# Fitting a minibinder to a Meiothermus nucleotidyltransferase domain

An exposed isoleucine, flanked by leucines and ringed by charged side chains, lies midway along a helix of the target, a nucleotidyltransferase domain protein from Meiothermus.

Target sequence: MATLAGETLESIVALIRERLSPLAIYLFGSQAEGQAQPGSDLDIAVLGSAPYDPWALFVLAQDLVVLQESQPEVDLVDLATAPPALRARVVTQGWRVYCANRLRCDLFEIRVLKEYAYLQEERRPILEDIQRRGRIYG

Starting binder, 74 residues: SDLEKMERLVAELKELMLQFHFPIVSGDPDAPKKIKKLRKEIKKQAKKIIEQSENNDVLTDDEKQFMKDLYDYF

In silico complex, binder last:
Amino acid sequence: MATLAGETLESIVALIRERLSPLAIYLFGSQAEGQAQPGSDLDIAVLGSAPYDPWALFVLAQDLVVLQESQPEVDLVDLATAPPALRARVVTQGWRVYCANRLRCDLFEIRVLKEYAYLQEERRPILEDIQRRGRIYG
Amino acid sequence: SDLEKMERLVAELKELMLQFHFPIVSGDPDAPKKIKKLRKEIKKQAKKIIEQSENNDVLTDDEKQFMKDLYDYF
Repeated sequence: MATLAGETLESIVALIRERLSPLAIYLFGSQAEGQAQPGSDLDIAVLGSAPYDPWALFVLAQDLVVLQESQPEVDLVDLATAPPALRARVVTQGWRVYCANRLRCDLFEIRVLKEYAYLQEERRPILEDIQRRGRIYG
Repeated sequence: SDLEKMERLVAELKELMLQFHFPIVSGDPDAPKKIKKLRKEIKKQAKKIIEQSENNDVLTDDEKQFMKDLYDYF
């Protein structure tokens, strides 16, 4: 019960592919991190060539609930519009269960990692300024 | 093939970046140096693929543009 059955996962992936034609599908959260319990939510992230219609994602999430015997709540995240920290979490701690094109998927992940590293560097001047003010000059 | 080589190079770069920036497991201390070298190799491989596609048109227009974007990115 903590891990999705292979046939159930295949059905989830197939339905998402039919509705969204994504470049990639990820599981993340408790299912991907080995912390799932009976009734745990199912966190899914999808990547397309453009942002998806939020209504289409909502309807698909409900259909994914019905597809599963346990009917867990489904959270369906669009990676195109997700905040950088969430994208980084999905890429680093998630499980890529589908990829339509390896080179494009890996490049997306590289871009996510670089974007997150860049945001960490933007915070560096603030941290360095704090350290400078605490130092004795001369 | 040249495209398969590009796939392997990009996947290797991704793995090194994961180890260097998100070290859940002890990372390779030479990772920054390996990342720099691999970025150069990816750029070189992309240029090779672009030049060959001009002489031997096995890539679609979209694939050619993607390879040019990849070259410019690195």

The binder's first and third helices lie against the target's Leu103, Leu107, Ile110 and Leu113. Below, residues numbered up to 74 are the binder's, and higher numbers are the target's. Each design is made from, and compared with, the best so far, called the parent. However plausible, all structures and binding effects here are computed, not measured.

## The two ends of the site and its charged border

Binder Phe22 rests on target Thr92, Leu113 and Tyr116, while Lys68 has no regular partner. Is Phe22Tyr+Lys68Ile harmful or helpful to the complex? Neither; the prediction is roughly neutral. Tyr22 keeps the same neighbours and Ile68 gains none, so the added hydroxyl seems to offer little.

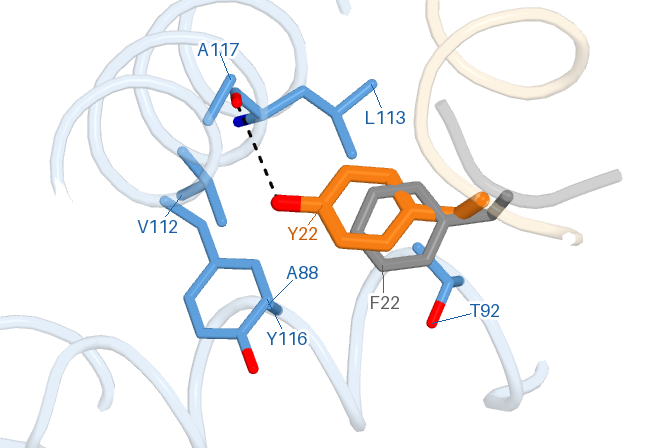
Phe22Tyr, with the old side chain gray, the new one orange, and target residues including Thr92, Leu113 and Tyr116 blue. Each close-up shows one of several predicted models, with close polar atoms joined by dashes; the text follows the consensus of the predictions, so the two can differ.

Lys14 lies on target Ile110, near Arg96, and forms salt bridges with Asp106 and Glu109; Asp62 pairs with Arg104. Does Lys14Arg+Asp62Glu enhance binding? No, predicted binding is essentially unaltered. Arg14 preserves the positive charge and its bridges, while Glu62 only grazes Arg104.

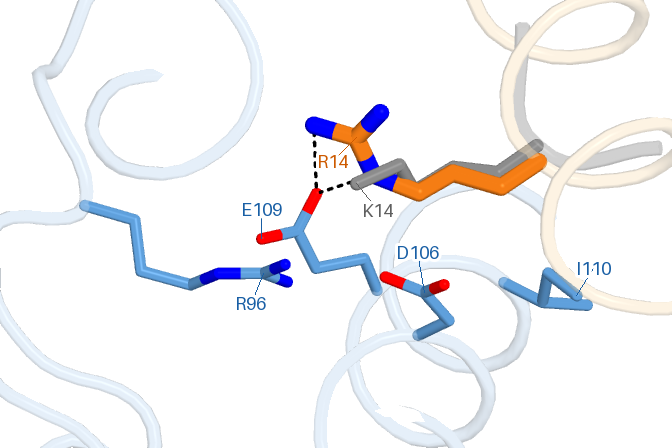
Lys14Arg beside target Arg96, Asp106, Glu109 and Ile110.

Glu7 brushes target Arg102 and Leu103, and Leu13 sits against Ile110. How is binding affected by Glu7Leu+Leu13Asp? Very negatively, in the prediction. The binder cannot be reliably placed. A charge facing hydrophobic Ile110 is the likelier cause, though neither mutation is tested alone.

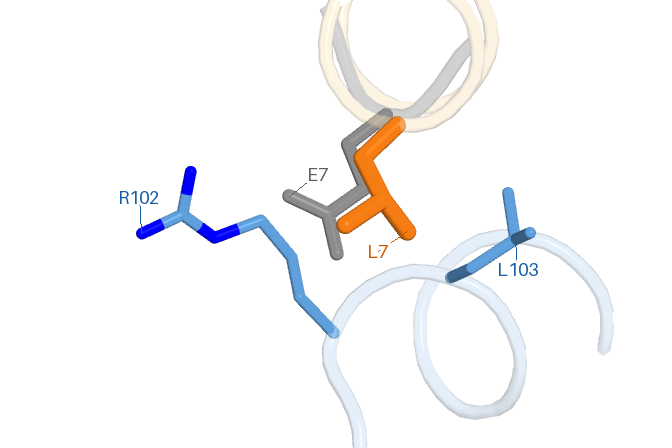
Glu7Leu, overlaid on the parent's pose, near target Arg102 and Leu103.

Phe22 covers target Thr92, Leu113 and Tyr116, and Asp62 bridges to Arg104. Is Phe22Val+Asp62Asn harmful or helpful? Neither, as modelled. Val22 loses steady contact, and Asn62 hydrogen-bonds to Arg104, suggesting that both ring and charge are dispensable.

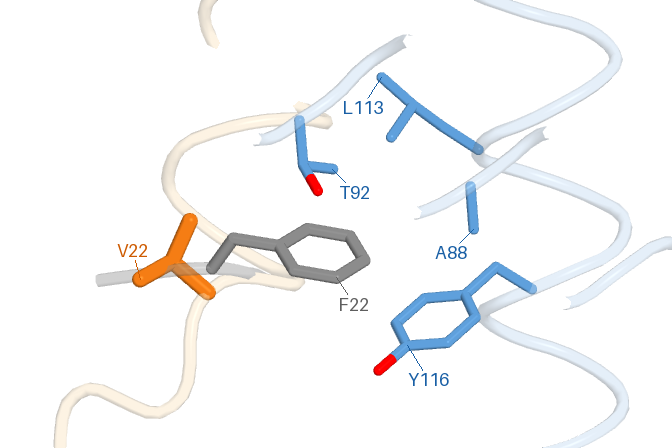
Phe22Val with target Thr92, Leu113 and Tyr116.

Arg39 sits near the like-charged target Lys114, and Leu70 makes no lasting contact. Does Arg39Glu+Leu70Phe enhance binding? No, computed binding stays about level. Glu39 forms a salt bridge with Lys114, and Phe70 reaches Leu103 and Leu107. These attractive contacts leave the lack of gain unexplained.

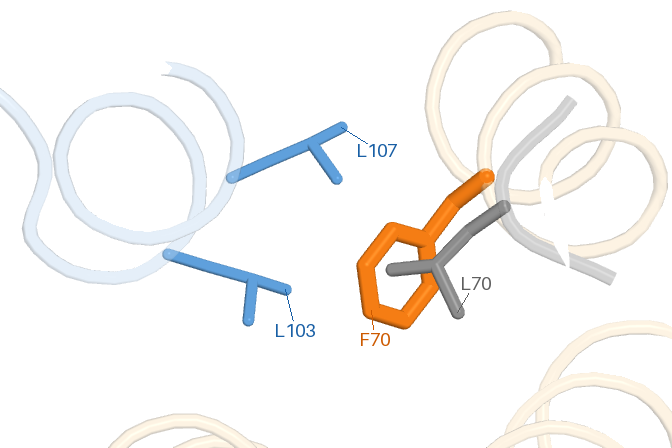
Leu70Phe with target Leu103 and Leu107.

Lys14 pairs with target Asp106 and Glu109, and Asp62 with Arg104. How is binding affected by Lys14Arg+Asp62Asn? It isn't, really, by prediction. Arg14 holds the same acids and Asn62 hydrogen-bonds to Arg104, apparently adequate substitutes.

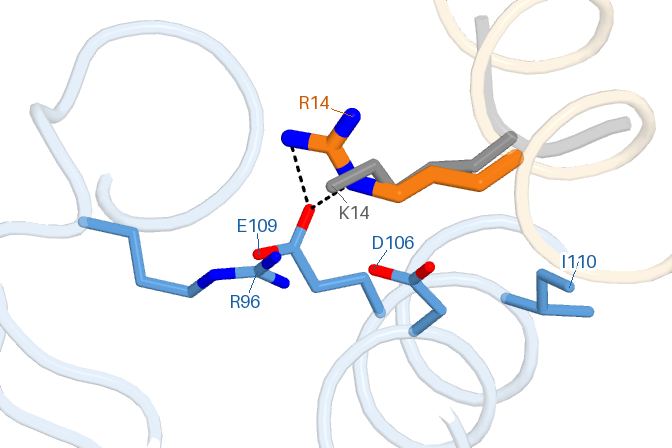
Lys14Arg facing target Asp106, Glu109 and Ile110.

## The rim of the interface

Phe74, the binder's last residue, leans on target Leu107; Lys40 and Asp57 have no steady partners. Is Lys40Leu+Asp57Thr+Phe74Met harmful or helpful? Helpful, in the prediction, and this design becomes the parent. Met74 only skims Leu107, binder Leu70 now settles against it, and Leu40 and Thr57 remain unengaged. Repacking around Leu107 may help, but no mutation can take sole credit.

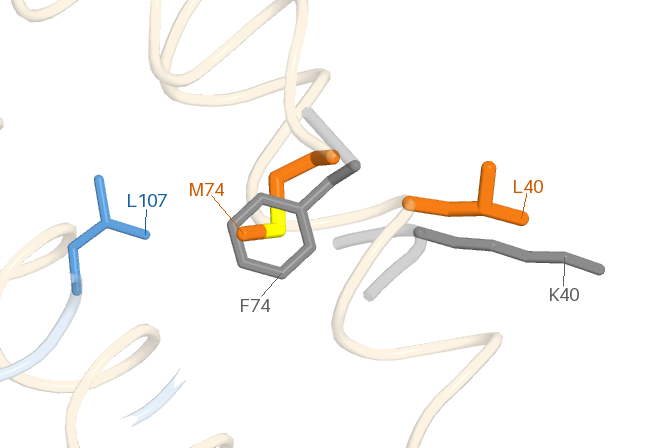
Phe74Met and Lys40Leu, with target Leu107.

Phe22 still meets target Thr92, Leu113 and Tyr116, while Ile24 has no stable contact. Does Phe22Asn+Ile24Met enhance binding? Yes, it enhances predicted binding, and both mutations carry forward. Neither new residue steadily touches the target, so the contacts do not explain the gain.

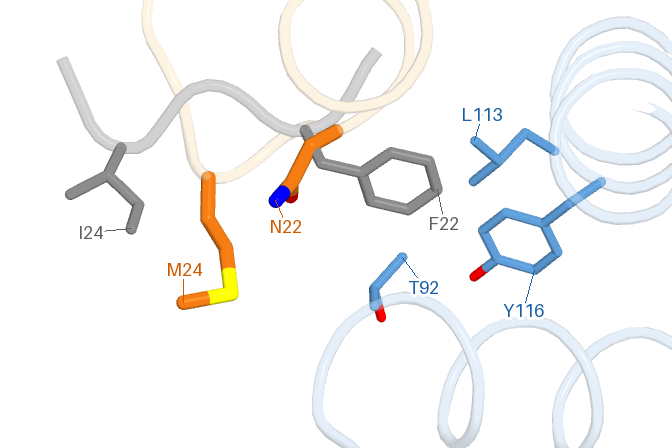
Phe22Asn and Ile24Met, with target Thr92, Leu113 and Tyr116.

## The central strip and its neighbouring acids

Val10 contacts target Leu103 and Asp106, Glu63 grazes Arg104, and Phe66 spans Leu103, Arg104 and Leu107. How is binding affected by Val10Ile+Glu63Ala+Phe66Ser? Very negatively, as computed. Ile10 adds Ile110, but Ala63 disengages, Ser66 merely brushes Arg104, and binder Met6 leaves Leu103. Losing the aromatic cover over the leucines probably outweighs the addition.

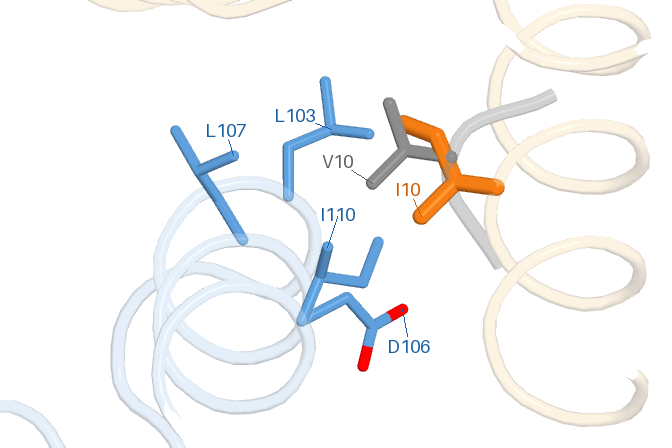
Val10Ile among target Leu103, Asp106, Leu107 and Ile110.

Lys14 bridges target Asp106 and Glu109, and Leu70 rests on Leu107. Is Lys14Met+Leu70Thr harmful or helpful? It is predicted to be very harmful. Met14 lies against the acids without salt bridges, and Thr70 still meets Leu107. Binder His21 lets go of Ala117, and Tyr73 of Leu107. The missing charge is a plausible cause, as is the smaller, more polar threonine.

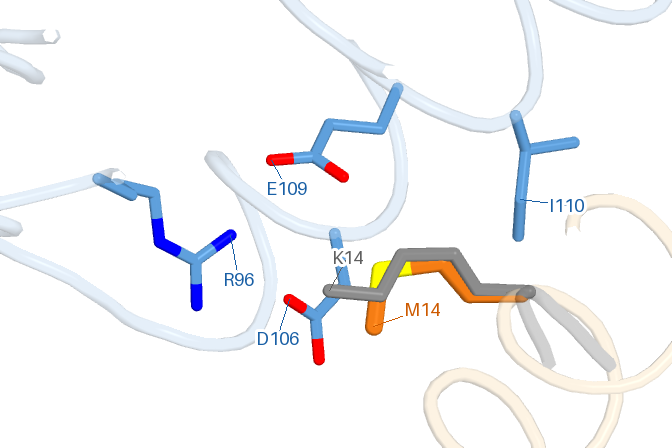
Lys14Met with target Asp106, Glu109 and Ile110.

Asp62 pairs with target Arg104, and Met67 lightly touches Leu103. Does Asp62Glu+Met67Pro enhance binding? No, it greatly reduces modelled binding. Glu62 keeps the bridge and the first helix gains contacts, but Pro67 has no partner and Tyr73 leaves Leu107. Since Glu62 is tolerated in an earlier design, suspicion falls on proline, which disrupts helical backbone hydrogen bonding.

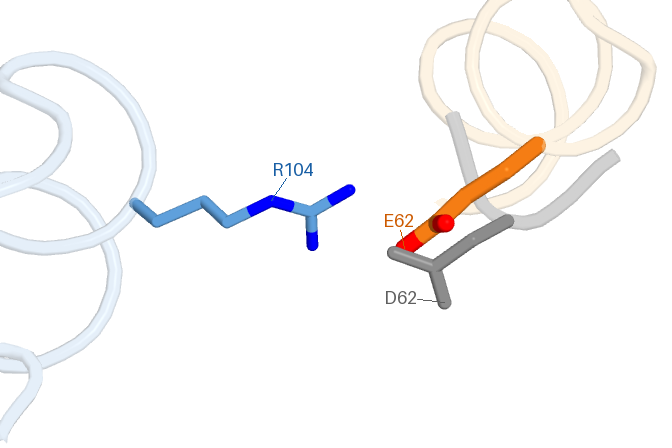
Asp62Glu beside target Arg104.

Lys14 holds the target's acids, Leu18 meets Thr92 and Leu113, and Tyr73 meets Leu107 and Arg111. How is binding affected by Lys14Tyr+Leu18Met+Tyr73Trp? It is expected to fall sharply. Tyr14 hydrogen-bonds to Glu109 but loses Asp106, Met18 adds Val91, and Trp73 lies on Ile110, Arg111 and Lys114. The new packing seemingly cannot replace the salt bridges.

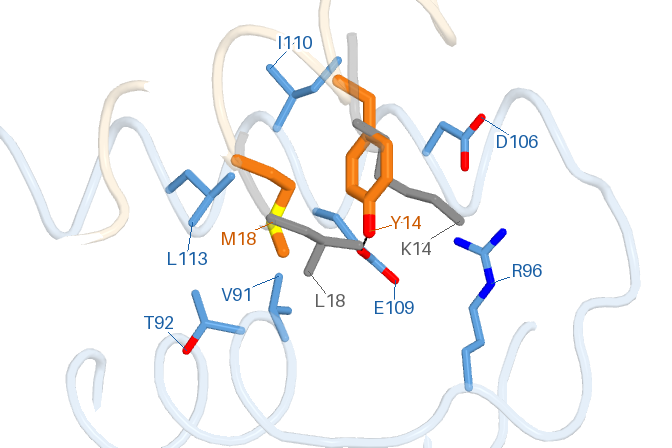
Lys14Tyr and Leu18Met, with target Val91, Thr92, Asp106, Glu109 and Leu113.

Lys14 faces target Asp106 and Glu109, and Leu18 covers Thr92 and Leu113. Is Lys14Glu+Leu18Lys harmful or helpful? Very harmful, by prediction, with no dependable binding arrangement. Glutamate probably repels the acids, while lysine brings charge to a largely nonpolar patch.

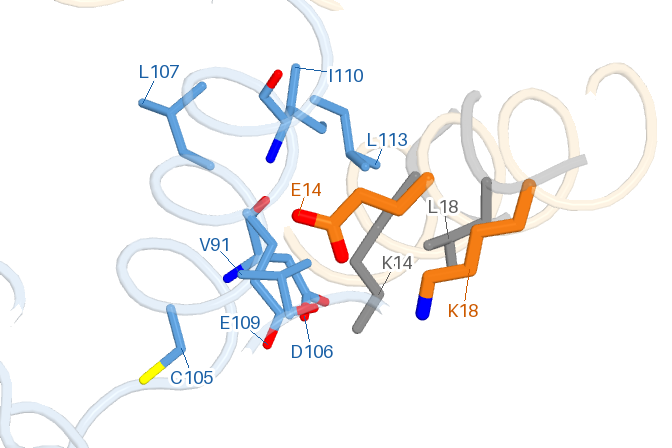
Lys14Glu and Leu18Lys, overlaid on the parent's pose, with target Asp106, Glu109 and Leu113.

Met17 nestles among target Ile110, Leu113 and Lys114, Leu18 adjoins Thr92 and Leu113, and Met67 skims Leu103. Does Met17Lys+Leu18Lys+Met67Glu enhance binding? No, predicted binding drops steeply, and the binder's placement becomes uncertain. The likely reason is the cost of burying charges where hydrophobic side chains sit in the parent.

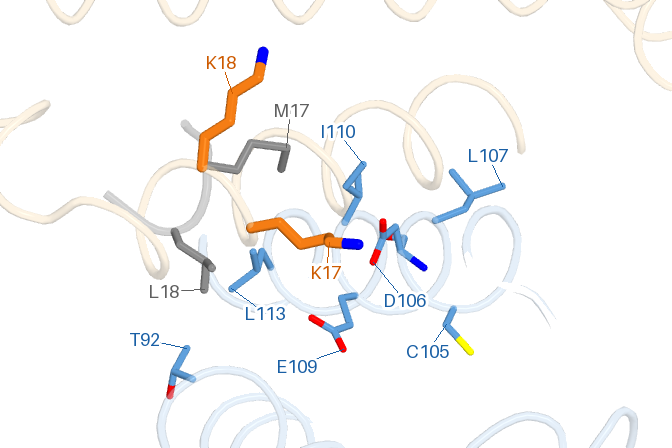
Met17Lys and Leu18Lys, overlaid on the parent's pose, with target Thr92, Ile110 and Leu113.

Glu7 grazes target Arg102 and Leu103, and Ala11 grazes Arg102 and Asp106. How is binding affected by Glu7Ala+Ala11Phe? Hardly at all, as modelled. Ala7 stays marginal and Phe11 leans on Asp106, presumably an unrewarding partner for a nonpolar ring.

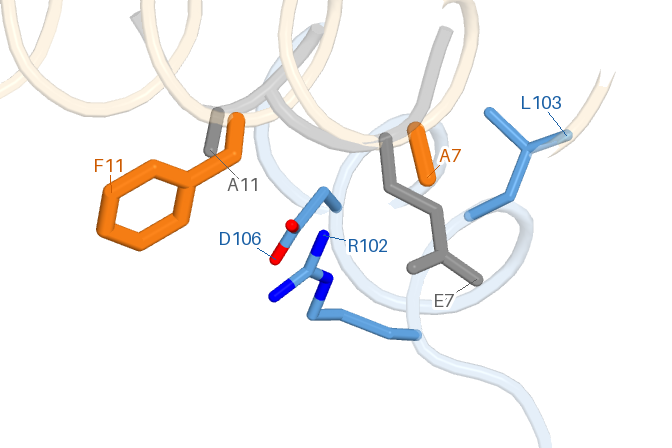
Glu7Ala and Ala11Phe, with target Arg102, Leu103 and Asp106.

## The third helix and its surroundings

Leu3 has no steady partner, and Tyr73 rests on target Leu107 and Arg111. Is Leu3Gln+Tyr73Phe harmful or helpful? Helpful, as computed, and this design becomes the parent. The binder shifts: Phe73 lies among Lys114, Ala117, Tyr118 and Glu121, and Gln3 brushes Leu103. Val10 gains Leu107 and His21 trades Ala117 for Thr92 and Leu113, while Met17 leaves Ile110 and Asp62 releases Arg104. A ring without a hydroxyl may suit the new niche, though Gln3 could also contribute.

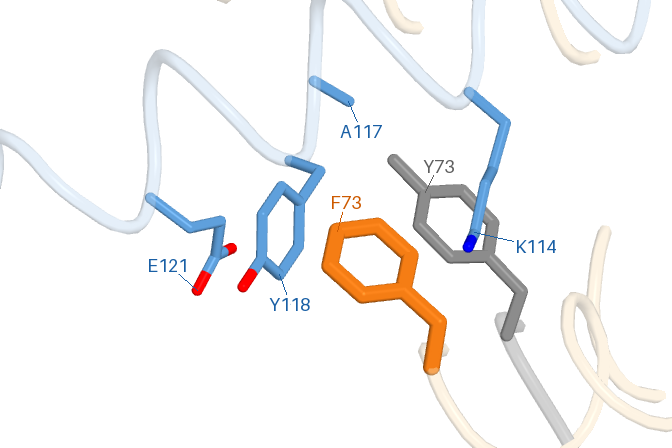
Tyr73Phe, with the old binder overlaid on the new pose, among target Lys114, Ala117, Tyr118 and Glu121.

Gln3 skims target Leu103, Met67 now skims Leu107, and Lys47 is unengaged. Does Gln3Leu+Lys47Gly+Met67Ile enhance binding? No, it reduces predicted binding. Of the new residues, only Ile67 grazes the target, at Leu103. The binder shifts, gaining some contacts but undoing those just made by Val10 and His21 and bringing Arg39 near Lys114. Glycine may also loosen the second helix.

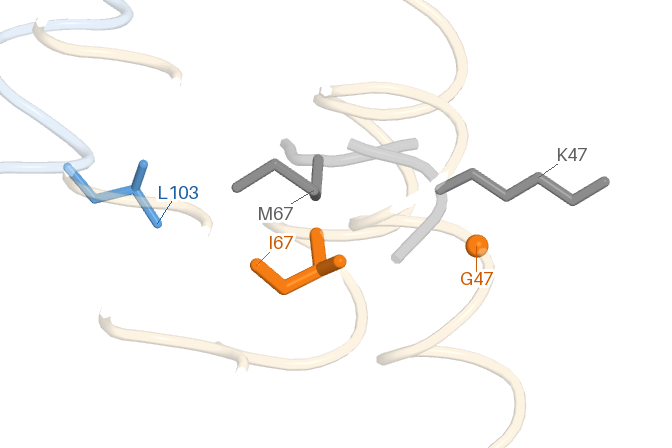
Met67Ile and Lys47Gly, with the old binder overlaid on the new pose, and target Leu103.

Lys14 still bridges target Asp106 and Glu109, while Val25 has no lasting contact. How is binding affected by Lys14Thr+Val25Trp? Negatively, in the prediction. Thr14 hydrogen-bonds to the Asp106 backbone and touches Glu109 and Ile110, and Trp25 finds no partner. Lost salt bridges are again the likely cost.

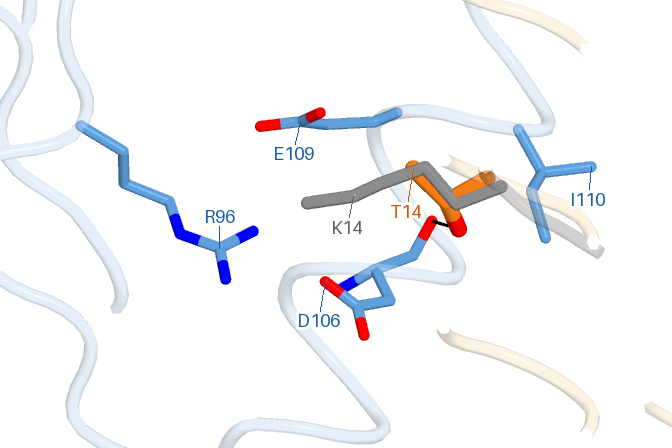
Lys14Thr with target Asp106, Glu109 and Ile110.

Arg39 now pairs with target Glu121, Leu59 brushes Leu103 and Leu107, and Glu63 lies on Leu107 while bridging to Arg104. Is Arg39Leu+Leu59Gly+Glu63Arg harmful or helpful? Very harmful, as modelled. The binder sits differently, with Leu39 on Lys114 and both Gly59 and Arg63 disengaged. Removing the salt bridges and offering Arg104 a like charge probably contribute.

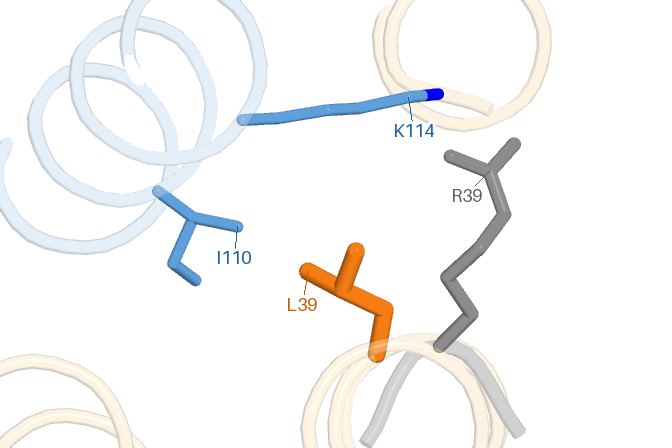
Arg39Leu, with the old binder overlaid on the new pose, and target Ile110 and Lys114.

## The whole interface

The best design carries Leu3Gln+Phe22Asn+Ile24Met+Lys40Leu+Asp57Thr+Tyr73Phe+Phe74Met. It is predicted to bind far better than the starting binder, with a confidently modelled interface.

Final sequence: SDQEKMERLVAELKELMLQFHNPMVSGDPDAPKKIKKLRLEIKKQAKKIIEQSENNTVLTDDEKQFMKDLYDFM

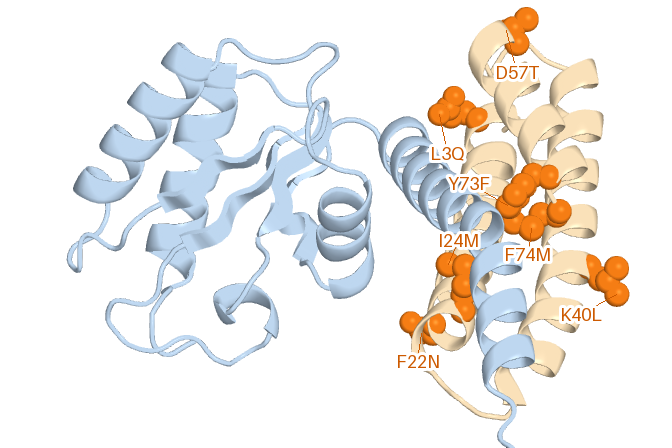
The final complex, with the target pale blue, the binder pale orange, and side chains that differ from the start as orange spheres.

The predictions favor a hydrophobic stripe, binder Met6, Val10, Leu13, Met17 and Leu18, along target Leu103, Leu107, Ile110 and Leu113. Beside it they favor lysine or arginine at position 14, facing Asp106 and Glu109. In the final pose, His21 covers Thr92, Leu113 and Tyr116, while nonpolar Phe66, Leu70 and Phe73 gather around Lys114. Complementary charges line the edge: binder Arg39 with Glu121, Asp62 with Arg111, and Glu63 with Arg104. Position 22 needs no ring.

Because the mutations come in groups, the warnings are inferences. The predictions argue against charges at binder positions 13, 17 and 18, a neutral or acidic residue at 14, a positive one at 63, a small polar one at 66, and proline or glycine within the helices.